# Reshaping a nanobody's interface with a PepSY domain

The target is a PepSY domain-containing protein from Thermaceae.

Target sequence: MLEVKEAVRIAMDYIQSLYSEKQLPELRLEEVELTPDNQFWEVTLSFVVREPTAYLSLGEAARTREYKVFRINAETGQVQSMKIRRF

Starting nanobody, numbered sequentially along the chain: QVQLQESGGGLEQPGGSLRLSCATSGVIGQIIERGWYRQAPGKQRELVATFILEGKKEYADFVEGRFTISRDNAKNTVYLQMNGLRPEDTAVYYCHAFILSGSNYPLTDYWGQGTQVTVSS

Here is the predicted structure of the unmutated complex.
């Protein structure tokens, strides 16, 4: 079974394969949890997104965070999904 | 630059106790794990106890409730309280931090110099 560090590294590699560094400002790890059945790691990463409409109101773009949840097979390290998490 | 300073090791009798301390400085980025590993002669370095995201605690199975990890955020210090010591606990204990850098996002392990714990047989 993958360790926490391995699951985090896999999620980081995956998101960086899809986005440039400029598209991932202030990338953070928010959560790492093993599913109750021990079959998957769920790794949550977040990064800043600038909202264009709020930019005009504040003189700078308003900053929000987008959250991506990675489901990673705990035995193989295969990324099963990457999904947006909303609150 | 990240620095980890361990203290508190030494010689103890079976059933005795030791408290290890690790002061952390120079962190730029996000601490993902911070805790303790150990390495006995001829063996691989192995996890003892760690904090994940400065919250959840994780212990190796061999700890069997004998060791407790704790921290003092005001001092940037992590502790390992080691009770019920056994000869097989004899090892060099390393402070460890796993950090996500805020720049180009490398994940890096940082290690202290280590502190010797010896439990007589």
């Amino acid at each position: 079974m993958l360790e926490v560090k391995e699951a985090v590294r896999i999620a980081m590699d995956y998101i960086q394969s899809l986005y440039s560094e400029k598209q991932l400002p202030e990338l953070r790890l928010e959560e790492v949890e093993l599913t109750p059945d021990n079959q998957f790691w769920e790794v949550t990463l977040s990064f800043v997104v600038r909202e264009p409409t709020a930019y005009l109101s504040l003189g700078e773009a308003a900053r929000t965070r987008e959250y991506k949840v990675f489901r990673i097979n705990a035995e193989t390290g295969q990324v099963q999904s990457m999904k947006i998490r909303r609150f | 630059q990240v620095q980890l300073q361990e203290s508190g090791g030494g010689l103890e009798q079976p059933g005795g106790s030791l408290r290890l301390s690790c002061a952390t400085s120079g962190v730029i980025g996000q601490i993902i794990e911070r805790g303790w590993y150990r390495q006995a002669p001829g063996k691989q370095r192995e996890l003892v106890a760690t904090f994940i995201l400065e919250g959840k605690k994780e212990y190796a199975d061999f700890v069997e409730g004998r060791f407790t990890i704790s921290r003092d955020n005001a001092k940037n210090t992590v502790y390992l309280q080691m009770n019920g010591l056994r000869p097989e606990d004899t090892a060099v204990y390393y402070c460890h931090a796993f950090i996500l850098s805020g720049s180009n996002y490398p994940l890096t392990d940082y290690w202290g110099q280590g502190t010797q714990v010896t439990v007589s047989s």

All structures and binding effects here are computed, not measured, and may be mistaken.

## CDR2 and the target's acidic strand

Owing to G55R+K56R, the complex is predicted to strengthen. The binder's Gly55 makes no lasting contact, while its Lys56 pairs with the target's Glu33. After the swaps, both arginines form salt bridges with the target's Glu31, and they hydrogen-bond to its backbone, Arg55 at Glu30 and Arg56 at Val32. Arginine can offer charge and several hydrogen bonds at once, which probably suits this acidic strand. This design becomes the reference, the one that further swaps build on and are compared with.

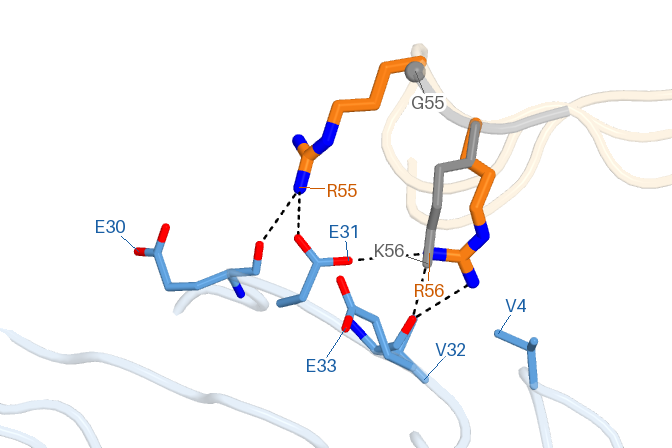
G55R+K56R beside the target's Glu30 to Glu33, with old side chains gray, new ones orange and target residues blue. Only one of the repeated predictions is pictured each time, with dashes for its possible hydrogen bonds; the description keeps to bonds found in a majority of the models.

## Around the target's helix and Glu21

E33M+S103R strengthens predicted binding to the target. In the binder's CDR1, Met33 rests against the target's Lys5, as the glutamate did. In CDR3, Arg103 only grazes the target's Glu21, like the serine before it. The contacts do not explain the gain, but both swaps carry into the new reference.

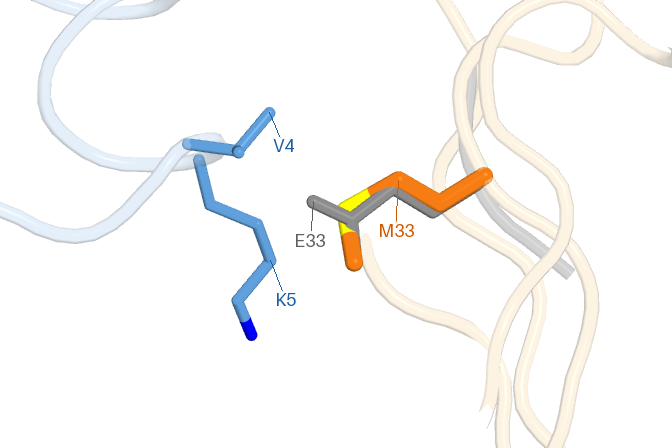
E33M near the target's Val4 and Lys5.

With R103Q in place, the binder roughly matches the reference in predicted binding. Either side chain merely brushes the target's Glu21, so a positive charge seems unnecessary here. Arg103 stays.

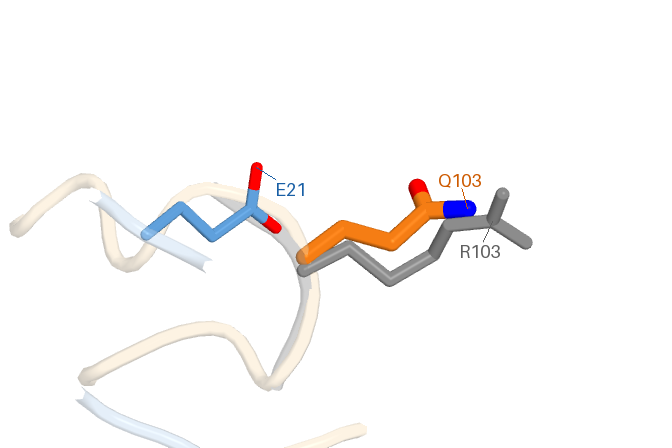
R103Q near the target's Glu21.

Note that H96Y is expected to leave the complex about as strong as before. At the base of CDR3, histidine and tyrosine alike hardly reach the target's Lys5. The binder's Tyr105 picks up a contact with the target's Glu21, to no evident benefit, and the swap is not kept.

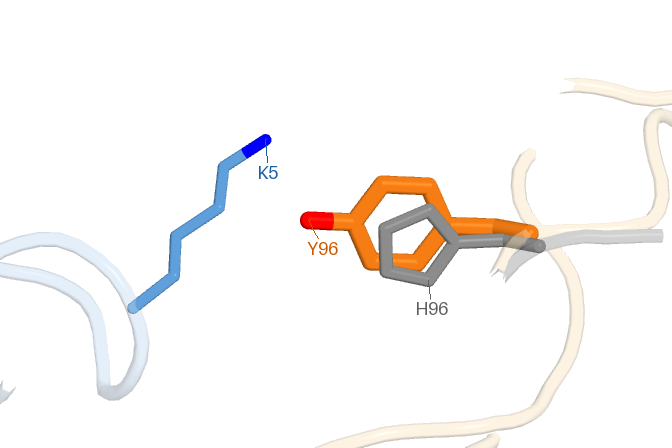
H96Y near the target's Lys5.

## Where the CDRs meet the helix and strand

Owing to I52P+D109N, the modelled complex weakens sharply. In the reference, the binder's Ile52 lies against the target's Val4, and its Asp109 forms salt bridges with the target's Lys5 and Arg9. The variant cannot be placed reliably, so its contacts are unknown. Proline may distort CDR2 and asparagine removes a charge, but either could be responsible.

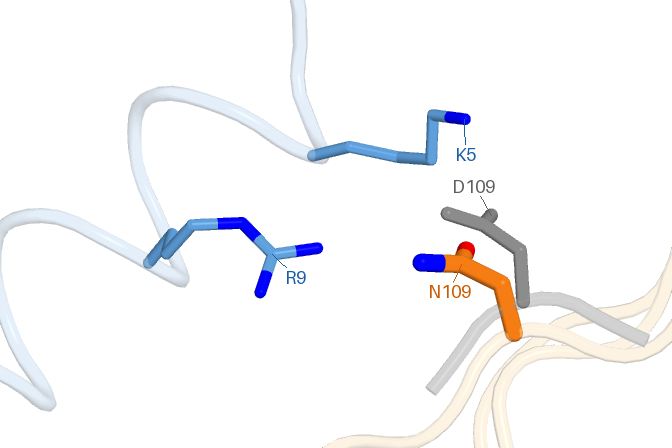
D109N, laid onto the earlier design's pose, beside the target's Lys5 and Arg9.

L53I+R56I weakens predicted binding. The binder's Leu53 touches the target's Leu29 and Glu31, whereas isoleucine reaches only Leu29. Ile56 gives up arginine's salt bridge and backbone hydrogen bond, and just skims the target's Val32. A hydrocarbon side chain cannot replace those polar links, though the two swaps are not separated here.

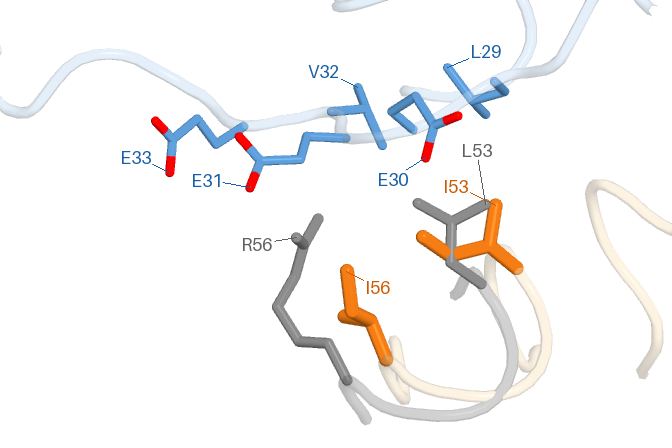
L53I+R56I along the target's Leu29 to Glu33.

With M33A in place, the binder is predicted to underperform the reference. Alanine is too short to keep methionine's contact with the target's Lys5. Position 33 appears to need enough length to lie along the lysine, whose stem is largely hydrocarbon. Met33 stays.

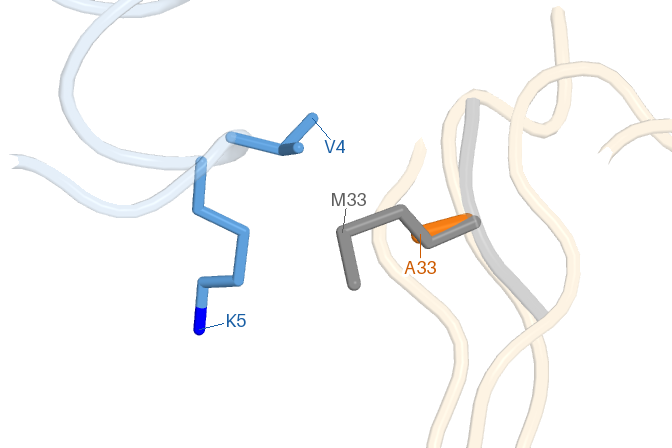
M33A near the target's Val4 and Lys5.

## CDR3 along the helix and the following loop

P106A is expected to strengthen the complex. Neither proline nor alanine holds a contact with the target, so the contacts offer no explanation. Removing proline's ring might let CDR3 settle more comfortably between its contact residues Tyr105 and Leu107. This design becomes the reference.

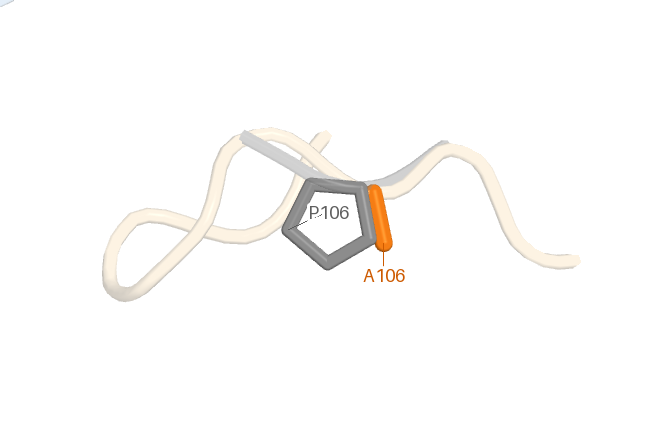
P106A, with no target residue close enough to be drawn.

Owing to M33A+Y105G, the complex is predicted to weaken greatly. The binder's Tyr105 nestles against the target's Met12 and Leu27 and hydrogen-bonds to the backbone of Leu24, Glu26 and Leu27. Glycine replaces all this with a backbone hydrogen bond to the target's Gln16, while Ala33 again loses Lys5. M33A alone cost less in the previous reference, which suggests that losing the ring adds to the damage.

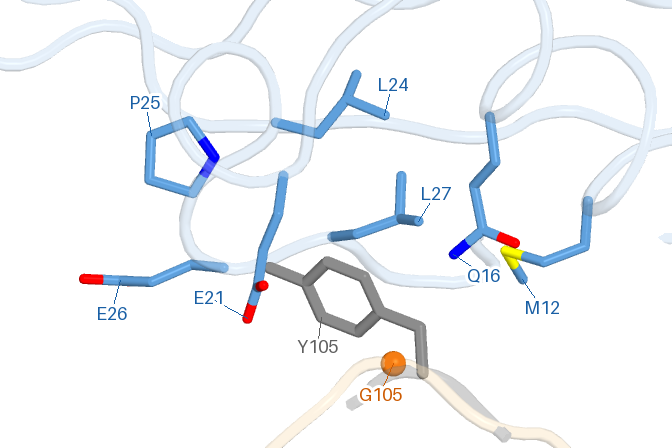
Y105G amid the target's Met12, Gln16, Glu21 and Leu24 to Leu27.

L107Y+D109E greatly weakens computed binding. The binder's Leu107 covers Val8, Arg9 and Met12 on the target's helix. Tyrosine gains a hydrogen bond to the target's Asp13 but lets go of Val8. Glu109 keeps the salt bridge to Lys5 and loses the one to Arg9. Both replacements are larger, so this surface may depend on side-chain size as well as chemistry.

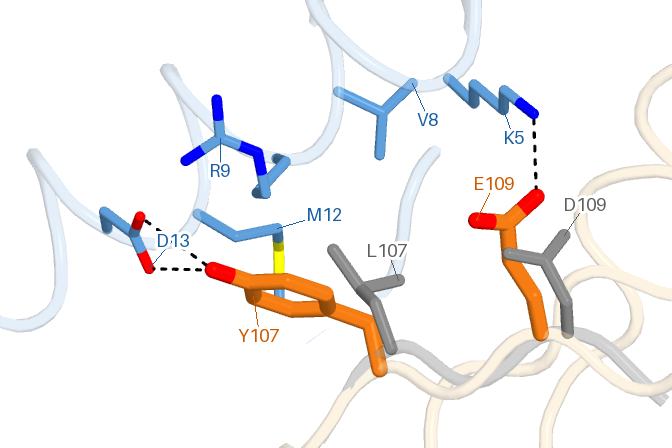
L107Y+D109E against the target's Lys5, Val8, Arg9, Met12 and Asp13.

## From the target's Leu29 and Glu31 across to Met12

With L53K in place, the binder falls far short of the reference in predicted binding. Lysine still touches the target's Leu29 and adds a hydrogen bond to its backbone, but it trades leucine's contact with Glu31 for one with Glu30. The binder's Arg55 also loses its bond to the Glu30 backbone. Another positive charge may crowd the arginines at a spot better filled by leucine.

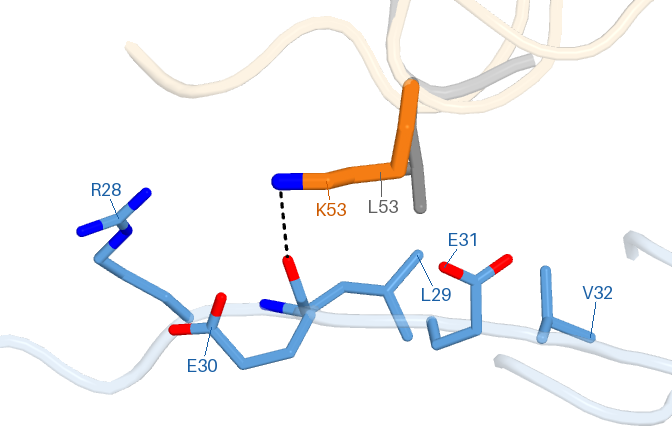
L53K beside the target's Arg28 to Val32.

Note that R55Y+L100A is expected to weaken the complex severely. The binder's Tyr55 loses both of arginine's links to the strand and scarcely meets the target's Glu31, while Ala100 no longer reaches the target's Met12. Elsewhere, the binder's Arg56 loses its salt bridge to Glu31, and its Asp109 the one to Arg9. Two separate patches suffer together, so neither swap can take all the blame.

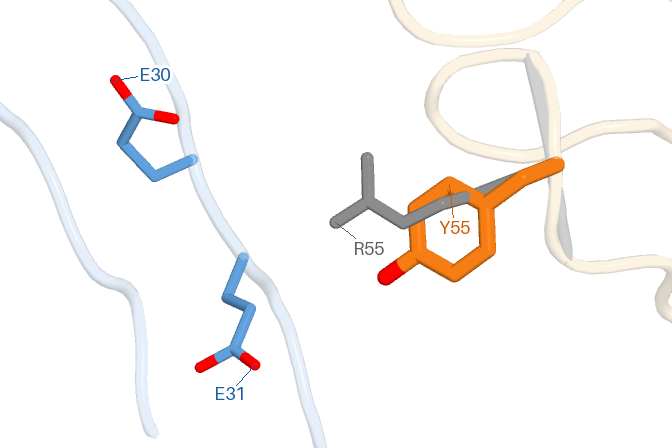
R55Y near the target's Glu30 and Glu31.

Owing to F98E, the modelled complex becomes much weaker. The binder's Phe98 spans the target's Lys5, Val8 and Arg9. Glutamate might seem a natural partner for the two basic residues, yet it touches only Lys5 and forms no salt bridge. The binder's Tyr105 also slips off the target's Met12. This patch seems to favor a broad nonpolar face over an opposite charge.

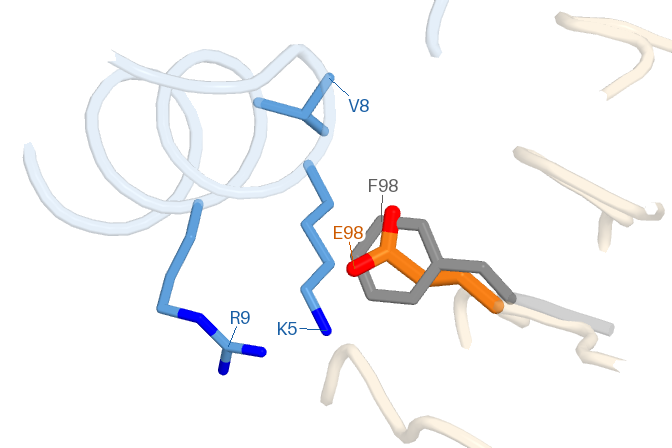
F98E against the target's Lys5, Val8 and Arg9.

L100Y+Y105F leaves predicted binding essentially unchanged. The binder's Tyr100 keeps leucine's contact with the target's Met12 and adds Leu27. Phe105, lacking a hydroxyl, loses the hydrogen bonds to the target's loop but also touches its Ile15, Gln16, Glu21 and Leu24. Wider packing may make up for the missing bonds. The reference is retained.

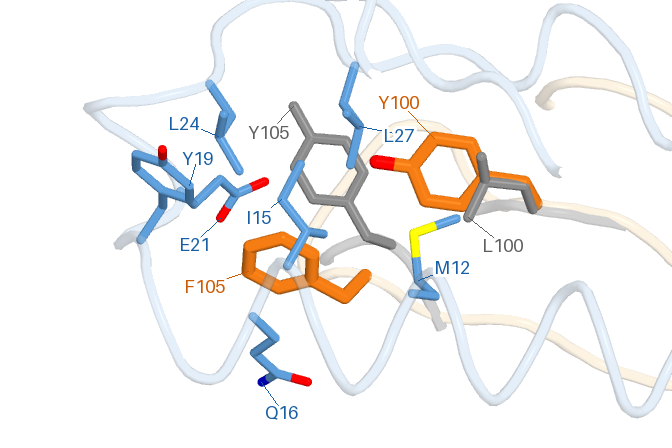
L100Y+Y105F among the target's Met12, Ile15, Gln16, Glu21, Leu24 and Leu27.

## The target's strand and the loop before it

With L53K+N104L in place, the binder is predicted to do far worse than the reference. Leu104, like asparagine, sits at the fringe of the target's Gln16 and Glu21. Lys53 now forms a salt bridge with the target's Glu30 and bonds to its backbone, while the binder's Arg55 again loses its own bond there. L53K alone gave a similarly large drop, so it probably accounts for this one, new salt bridge notwithstanding.

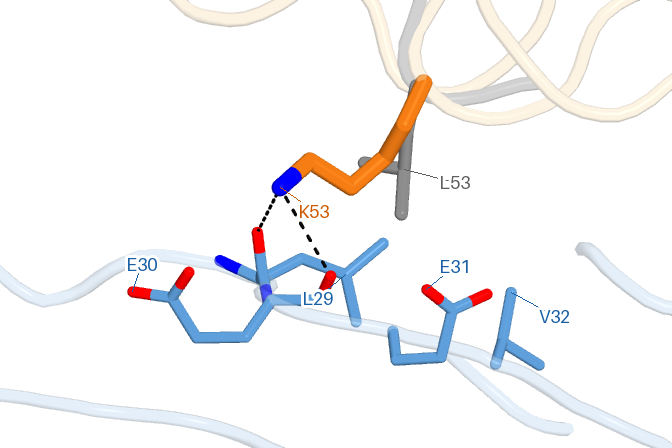
L53K beside the target's Leu29 to Val32.

Q30F is expected to weaken the complex. In CDR1, Gln30 leans on the target's Leu29 and hydrogen-bonds to its backbone. Phenylalanine cannot make that bond and finds no lasting contact of its own. An exposed stretch of backbone likely calls for a polar partner, even at a leucine.

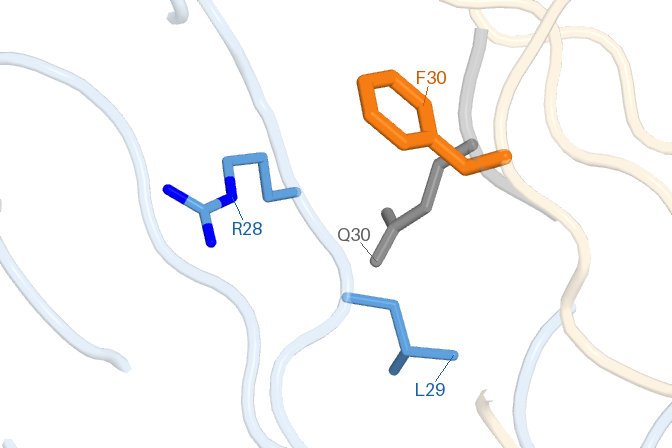
Q30F near the target's Arg28 and Leu29.

Owing to R55Y+Y105W, the predicted complex weakens. The binder's Tyr55 makes no stable contact, and its Arg56 again loses the salt bridge with the target's Glu31. Trp105 lies along the target's Glu21 and Pro25 to Leu27, but it leaves Met12 and keeps only the hydrogen bond to Leu24. Both designs containing Tyr55 disturb Arg56, hinting that the arginines work together, though the tryptophan may also contribute to the loss.

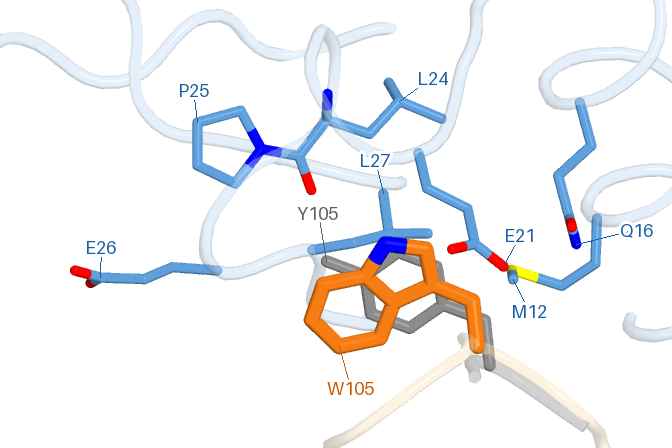
Y105W amid the target's Met12, Gln16, Glu21 and Leu24 to Leu27.

## What this target wants from a binder

The best design carries E33M+G55R+K56R+S103R+P106A. It is predicted to bind far better than the starting nanobody, with a confidently modelled interface.

Final sequence: QVQLQESGGGLEQPGGSLRLSCATSGVIGQIIMRGWYRQAPGKQRELVATFILERRKEYADFVEGRFTISRDNAKNTVYLQMNGLRPEDTAVYYCHAFILSGRNYALTDYWGQGTQVTVSS

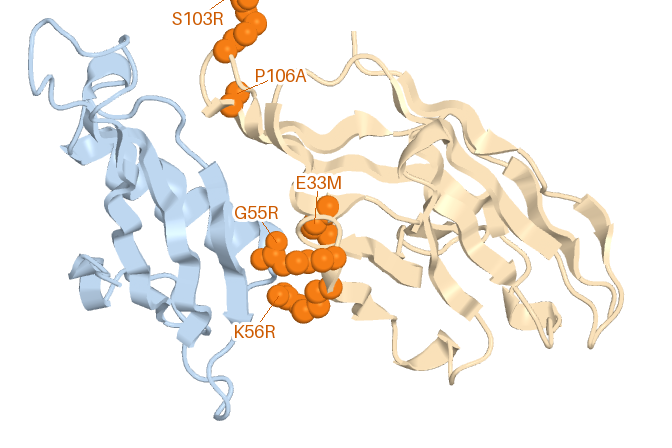
The final complex, with the target pale blue, the binder pale orange and side chains that differ from the start as orange spheres.

Along the target's strand, the predictions favor arginines at binder positions 55 and 56, which engage Glu31 and the nearby backbone. They also favor leucine at 53 and a hydrogen-bonding glutamine at 30, both against the target's Leu29.

On the target's helix, they favor nonpolar cover from the binder's Met33, Phe98, Leu100 and Leu107, with Ile52 against Val4 and a short acid at 109 bridging Lys5 and Arg9. Between helix and loop, they favor an aromatic ring at binder position 105: tyrosine, or phenylalanine when paired with Tyr100. Alanine is preferred to proline at 106, while positions 96 and 103 tolerate the swaps tried. The evidence for 52, 55, 56, 100, 105, 107 and 109 comes only from combined swaps, so it is less certain.

The predictions argue against shortening the binder's contact side chains, replacing its polar links to the strand with hydrophobic groups, and putting lysine at 53 or glutamate at 98. Even beside an oppositely charged target residue, a new charge can cost more in lost packing than it returns.